The target is acyl carrier protein from Hyphomicrobiales.

Target sequence: MTDEDIRRLIAEALRYAAVPHFRDSDVEAAFVAGARDIAVRDLDIDSLASMELCIAIETSTGVSIVPGDLVSIASLGQLVDRVRGG

Starting nanobody, numbered sequentially along its chain: EVQLQESGGGLVQAGGSLRLSCAASGSISSINAMGWYRQAPGKQREVVAVITRKGTAYYVDSVKGRFTISRDNAKNTVYLQMNSLKPEDTAVYYCNVFWYDGGLGQEWGKGTLVTVSS

Computed backbone of the complex, before any changes:
């Protein structure tokens, strides 16, 4: 799975979790293209969205990331790294 | 297409237990995760518990230690064992399934009411 594939799956998971300020934005397009990293705190992910994001990631990639692990992930680029590393 | 049928809701005293069941039928081979959301009056629908095909269980913090999700893959049925029920658990509980087939998909049941009286 390429990094571009992983970025597309993460973007889809963020859309699924209804993360504010991300869906259908220039930010989404830039992240998917690999042109921009995004700080997780800038996405305003609440506990419900955090759980839904993790479910969507495991559903699409097979990599299990629990909400507790998200605390240690500062950016979407780091999340890509976590998915790539298994 | 996937059809979902919930059962097991009802009225129970605080401290009591209920077991919810949800059977999936139809195009079920693509289902990757099954679970439960709930919606209390005046609140947004929230995830309660989800179990993936791999057996990974996710729980919202407010139910950890009290609720247990399990799955019978032969019957394509998910169960939610709800123990130590509290009045704040009162909600309509919706069965929910997730799949990935070129995109993320989700389907909902009609819901079953759980009322916990003090």
């Amino acid at each position: 799975m390429t990094d571009e594939d992983i970025r597309r799956l993460i973007a889809e998971a963020l859309r699924y979790a209804a993360v504010p300020h991300f869906r259908d934005s220039d930010v989404e397009a830039a992240f998917v293209a690999g042109a921009r990293d995004i700080a997780v705190r800038d996405l305003d992910i609440d506990s419900l969205a955090s759980m839904e994001l993790c479910i969507a990631i495991e559903t699409s990639t097979g990599v299990s990331i629990v909400p507790g692990d998200l605390v240690s992930i500062a950016s979407l680029g780091q999340l890509v790294d976590r998915v790539r590393g298994g | 297409e996937v059809q979902l049928q919930e059962s097991g809701g009802g009225l129970v005293q605080a401290g009591g237990s209920l077991r919810l069941s949800c059977a999936a039928s139809g195009s079920i081979s693509s289902i990757n995760a099954m679970g439960w959301y709930r919606q209390a009056p005046g609140k947004q629908r929230e995830v309660v518990a989800v179990i993936t095909r791999k057996g990974t269980a996710y729980y919202v913090d407010s139910v950890k230690g009290r609720f247990t999700i399990s799955r019978d893959n032969a019957k394509n049925t998910v169960y939610l064992q709800m123990n130590s029920l509290k009045p704040e658990d009162t909600a309509v509980y919706y069965c929910n399934v997730f799949w990935y087939d070129g995109g993320l998909g989700q389907e909902w049941g009609k819901g079953t009411l759980v009322t916990v009286s003090s």

All structures and binding changes described here are predictions, not measurements.

What does T56→Y + Y100→R + L104→G, spanning the binder's CDR2 and CDR3, do? Predicted affinity decreases sharply. Originally, T56 hydrogen-bonds to target E58, Y100 lies against target L9, T59 and S60, and L104 against target E12, Y16, A56 and T59. The mutant cannot be placed reliably. Losing hydrophobic bulk is a plausible cause, though no replacement is isolated.

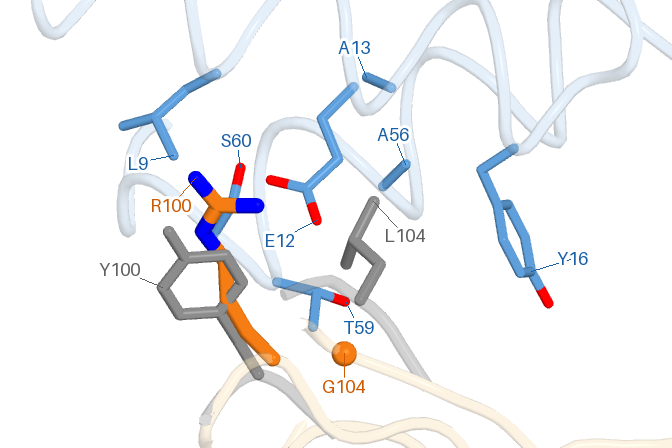
Y100→R + L104→G laid onto the earlier pose, with old side chains gray, new ones orange and target residues, including L9, Y16 and T59, blue. Throughout, dashed lines are the polar contacts of just the one model drawn; some don't hold up in repeat predictions, and the text doesn't count them.

How does T52→K + F98→Y + Q106→F compare with the starting design? It is less likely to bind, by the model. Binder T52 touches and hydrogen-bonds to target E58, while F98 and Q106 both meet target Y16. Lysine could in principle pair with glutamate, but the mutant's pose is uncertain and the three effects cannot be separated.

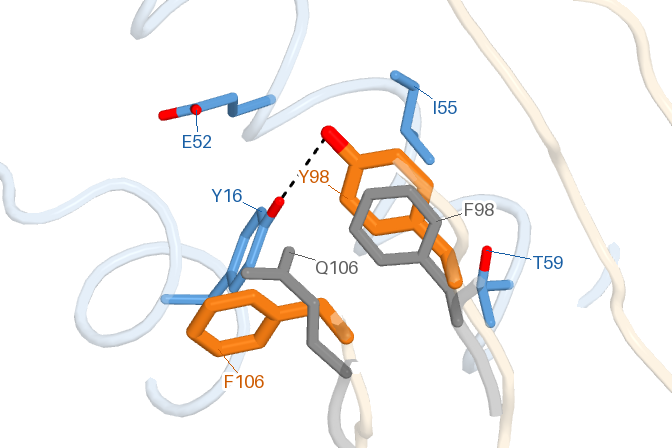
F98→Y + Q106→F beside target Y16, E52, I55 and T59.

What about Y58→H alone, in CDR2? This is computed to be unfavorable. The tyrosine covers target M51, C54, I55 and P67 and hydrogen-bonds to E58. No dependable pose emerges for histidine, whose smaller, more polar ring probably suits this hydrophobic patch less well.

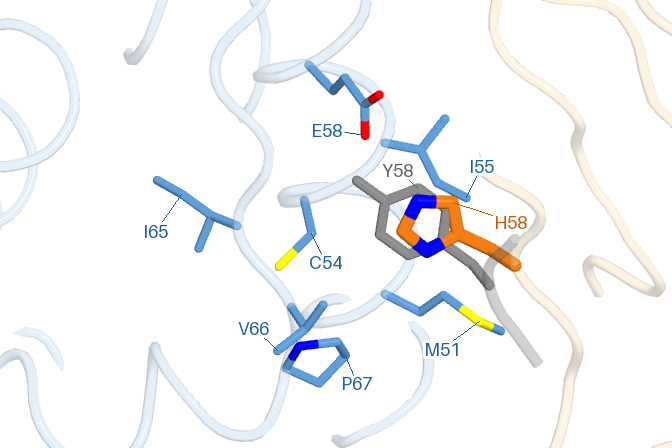
Y58→H with target M51, C54, I55, E58 and P67.

What follows from L104→V in CDR3? Predicted affinity decreases. Leucine reaches target E12, Y16, A56 and T59, and its backbone hydrogen-bonds to E12. The shorter, beta-branched valine may fail to span that surface, although its contacts are unresolved.

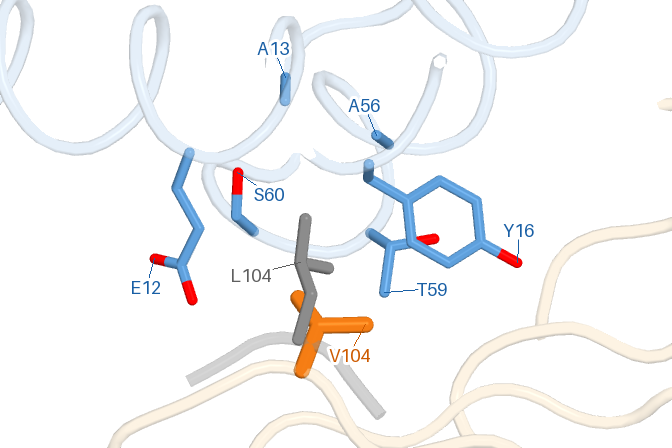
L104→V laid onto the earlier pose, near target E12, Y16, A56 and T59.

How does Q106→E, further along CDR3, fare? It is predicted to be damaging. Glutamine rests against target Y16, whereas the mutant has no trustworthy placement. Since the shape hardly changes, the likely problem is a negative charge approaching a target face that already carries E12, E52 and E58.

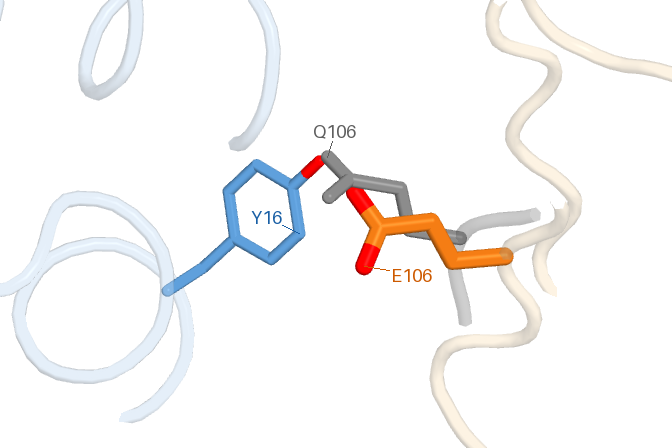
Q106→E laid onto the earlier pose, next to target Y16.

What happens with V50→G + Y100→L + L104→I? The model makes binding far less likely, so the starting design remains the running best. In CDR2, V50 contacts target I55, and glycine removes that side chain while the other replacements reshape two CDR3 contacts. Poorer packing is a reasonable guess, but there is no reliable structure to apportion blame.

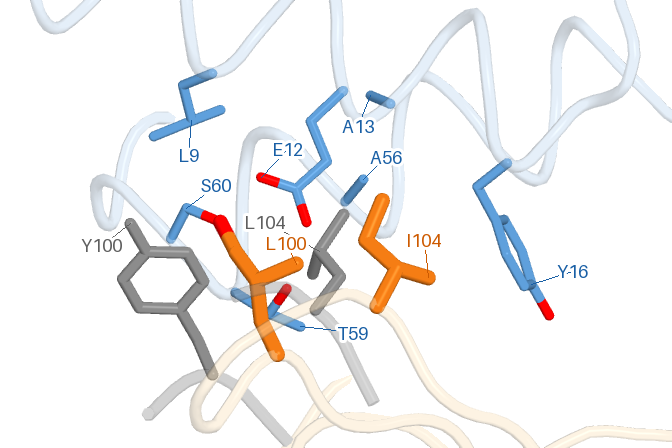
Y100→L + L104→I near target L9, E12, Y16, T59 and S60.

What is the effect of F98→L in CDR3? Predicted affinity increases, and this mutant becomes the running best. Phenylalanine contacts target Y16 and I55; leucine keeps Y16 and trades I55 for T59. A smaller, more flexible hydrophobic side chain may settle more comfortably against these helical residues.

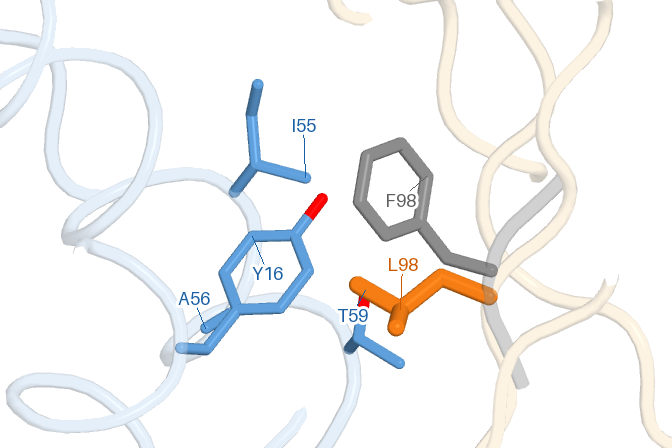
F98→L among target Y16, I55, A56 and T59.

With L98 carried forward, what does T56→M in CDR2 do? It is predicted to be tolerated, without gain, and is not kept. In the running best, threonine only grazes target E58 and S64, and methionine brushes these and V66. Binder N32 gains a hydrogen bond to target T59 as binder Y58 loses one to target E58. Position 56 appears peripheral.

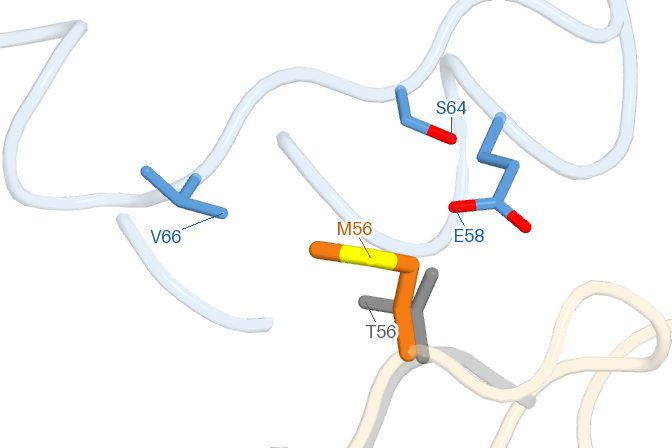
T56→M near target E58, S64 and V66.

How does the binder respond to T52→S in CDR2? The replacement is computed to be unfavorable. Serine preserves the hydrogen bond to target E58 but loses threonine's packing against that residue, which suggests that the missing methyl group matters.

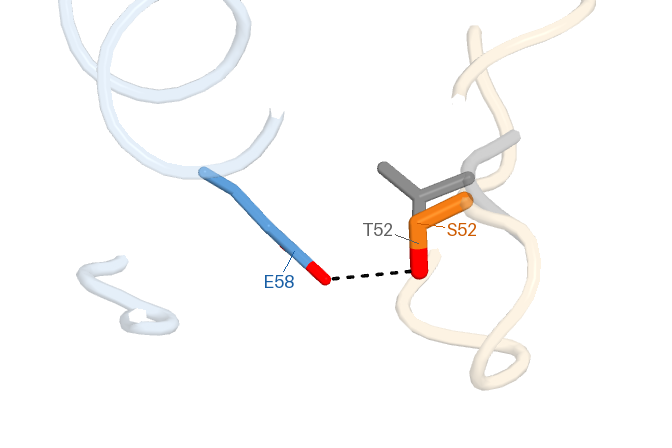
T52→S beside target E58.

And T52→M, at the same position? Predicted affinity is about unchanged, and the running best stands. Methionine gives up the hydrogen bond but lies against target E58 and T59. Together with serine, this implies that packing can compensate for the bond, while the bond alone is insufficient.

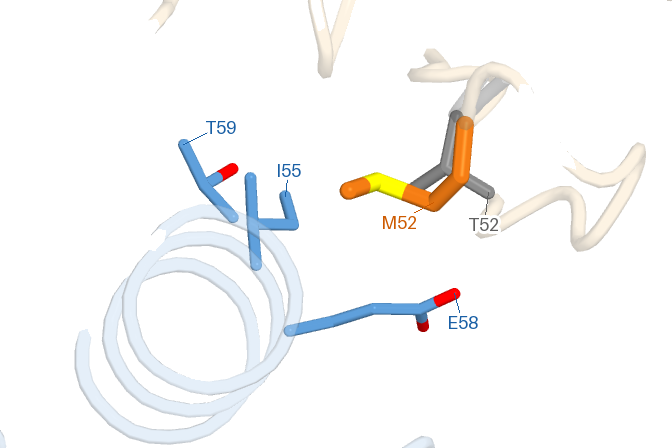
T52→M with target I55, E58 and T59.

What does N32→S do in CDR1? This mutant is less likely to bind, by the model. Both side chains touch target T59, while binder K54 gains contact with target G62 and binder T56 a hydrogen bond to target S64. These contacts do not explain the decline.

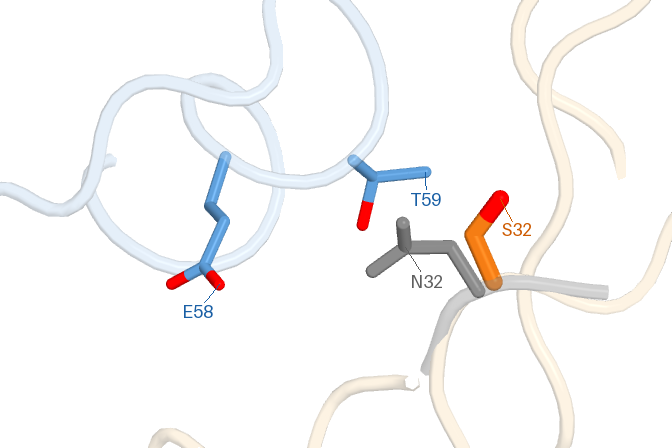
N32→S near target E58 and T59.

How does A33→G + L98→I + G103→R, across CDR1 and CDR3, turn out? It is predicted to be damaging. Position 33 still skims target I55 and T59, and position 103 target E12. Isoleucine adds target I55 and A56 to leucine's partners, and among other shifts binder Y58 exchanges target I55 for V66. The added contacts bring no net benefit, perhaps because moving glycines alters loop flexibility, but the cause is not isolated.

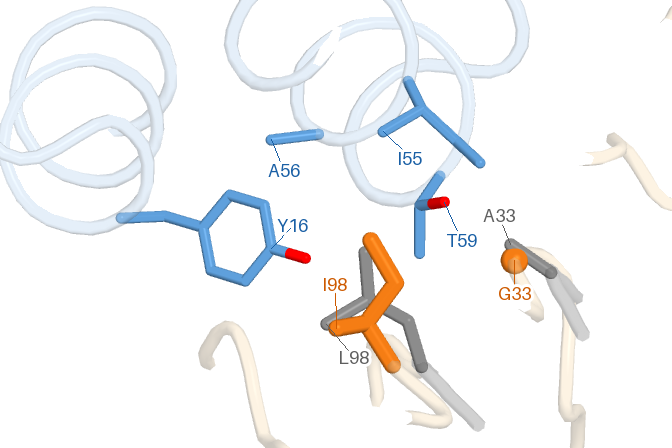
A33→G + L98→I with target Y16, I55, A56 and T59.

What comes of T52→N? Predicted affinity decreases steeply. Threonine's packing and hydrogen bond with target E58 give way to an uncertain pose. Asparagine can form hydrogen bonds, but its polar amide may lack the nonpolar surface that threonine and methionine offer.

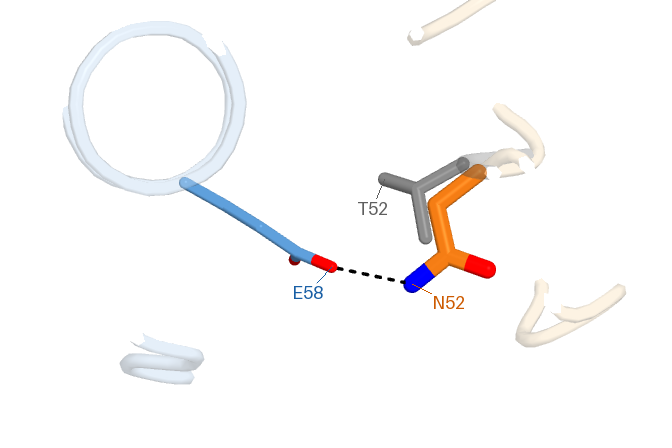
T52→N beside target E58.

What does T52→M + G105→R + Q106→L yield? The combination is computed to be favorable and becomes the running best. M52 now lies against target I55 and E58. In CDR3, position 105 has no lasting contact before or after, and L106 gives up glutamine's contact with target Y16. Hydrogen bonds disappear from binder positions 52 and 58 to target E58, and from framework Y37 to target Y16 and E52. Since T52→M alone is neutral, the CDR3 replacements presumably contribute, perhaps through loop shape or arginine's attraction to an acidic target.

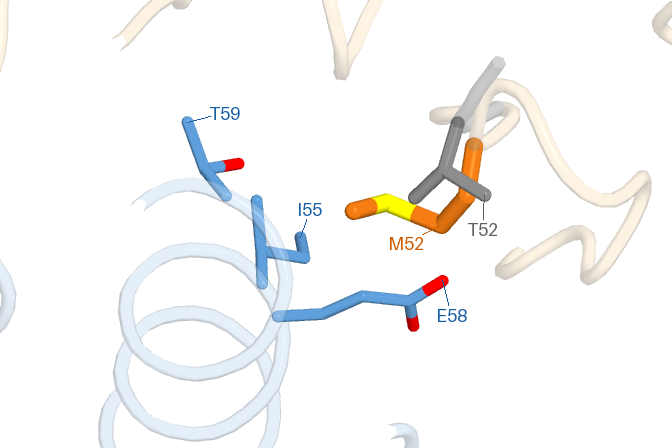
T52→M against target I55, E58 and T59.

On that background, what about N32→T + Y58→K + L98→N? It is predicted to be severely damaging. T32 retains contact with target T59. K58 keeps target M51, forms a salt bridge with E58 and hydrogen-bonds to the I65 backbone, but abandons I55 and P67. N98 hydrogen-bonds to target Y16 in place of leucine's packing against Y16 and T59. The new polar bonds seem a poor exchange for hydrophobic coverage, though the individual effects are unknown.

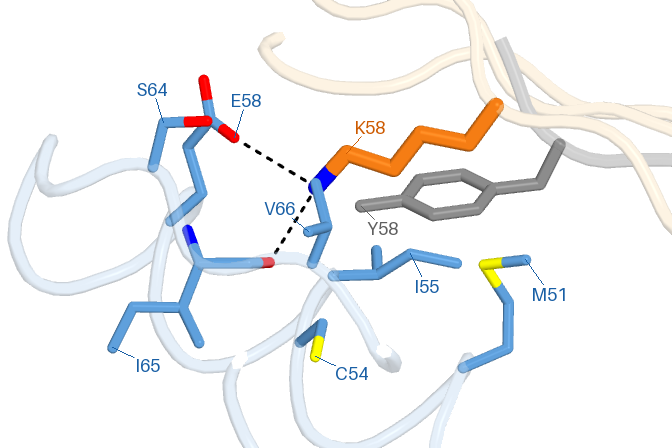
Y58→K near target M51, I55, E58 and I65.

How does L104→M compare with the running best? Binding is much less likely, by the model. Leucine contacts target E12, Y16 and T59 and makes its backbone bond to E12, while the mutant finds no convincing pose. With valine also unfavorable, this site seems to need leucine's particular shape as well as its hydrophobicity.

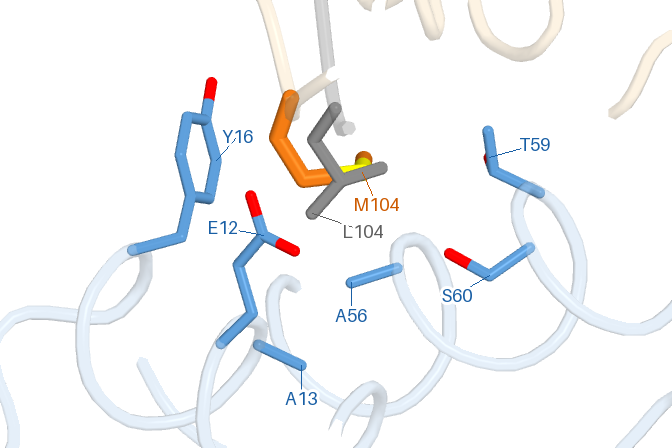
L104→M among target E12, Y16, A56 and T59.

What does R53→N in CDR2 bring? It is predicted to be advantageous and is carried forward. Neither side chain touches the target consistently, and binder K54 loses its hydrogen bond to the backbone of target G62. The contacts leave this gain unexplained.

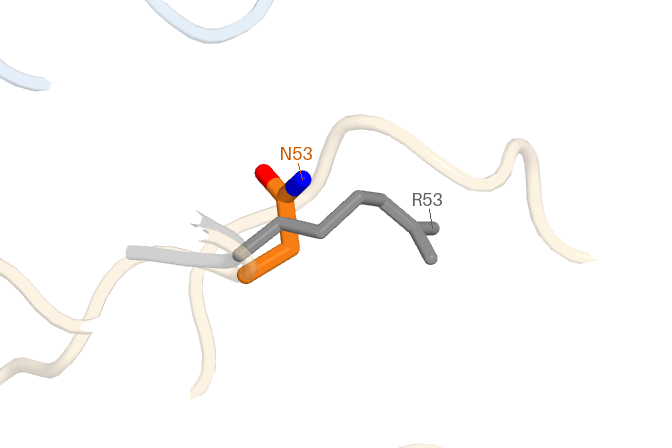
R53→N, with no target residue close enough to be drawn.

The overall best is T52→M + R53→N + F98→L + G105→R + Q106→L, with predicted affinity far above that of the starting design.

Final sequence: EVQLQESGGGLVQAGGSLRLSCAASGSISSINAMGWYRQAPGKQREVVAVIMNKGTAYYVDSVKGRFTISRDNAKNTVYLQMNSLKPEDTAVYYCNVLWYDGGLRLEWGKGTLVTVSS

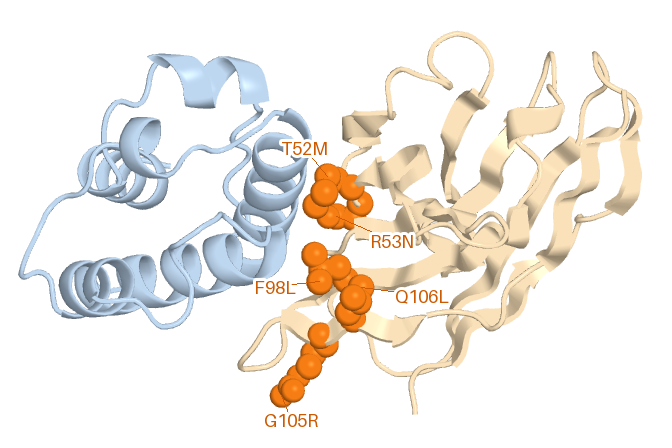
The final complex, with the target pale blue, the binder pale orange and side chains that differ from the start as orange spheres.

The predictions favor well-fitted hydrophobic side chains against this target's helices. In CDR3, that means leucine at 98 against target Y16 and T59, tyrosine retained at 100 against target L9 and S60, and leucine at 104 against target E12, Y16 and T59, with its backbone bond to E12. In CDR2, they favor tyrosine at 58 over target M51, I55 and P67, and a side chain with nonpolar surface at 52, such as methionine, against target I55 and E58. Binder I31 completes the interface at target T59 and G62, as do binder V47 and V50 at target M51 and I55, respectively.

The model argues against valine or methionine at binder position 104, histidine at 58, serine or asparagine at 52, serine at 32 and glutamate at 106. More broadly, it suggests keeping hydrophobic packing intact and avoiding trades of that packing for hydrogen bonds or salt bridges.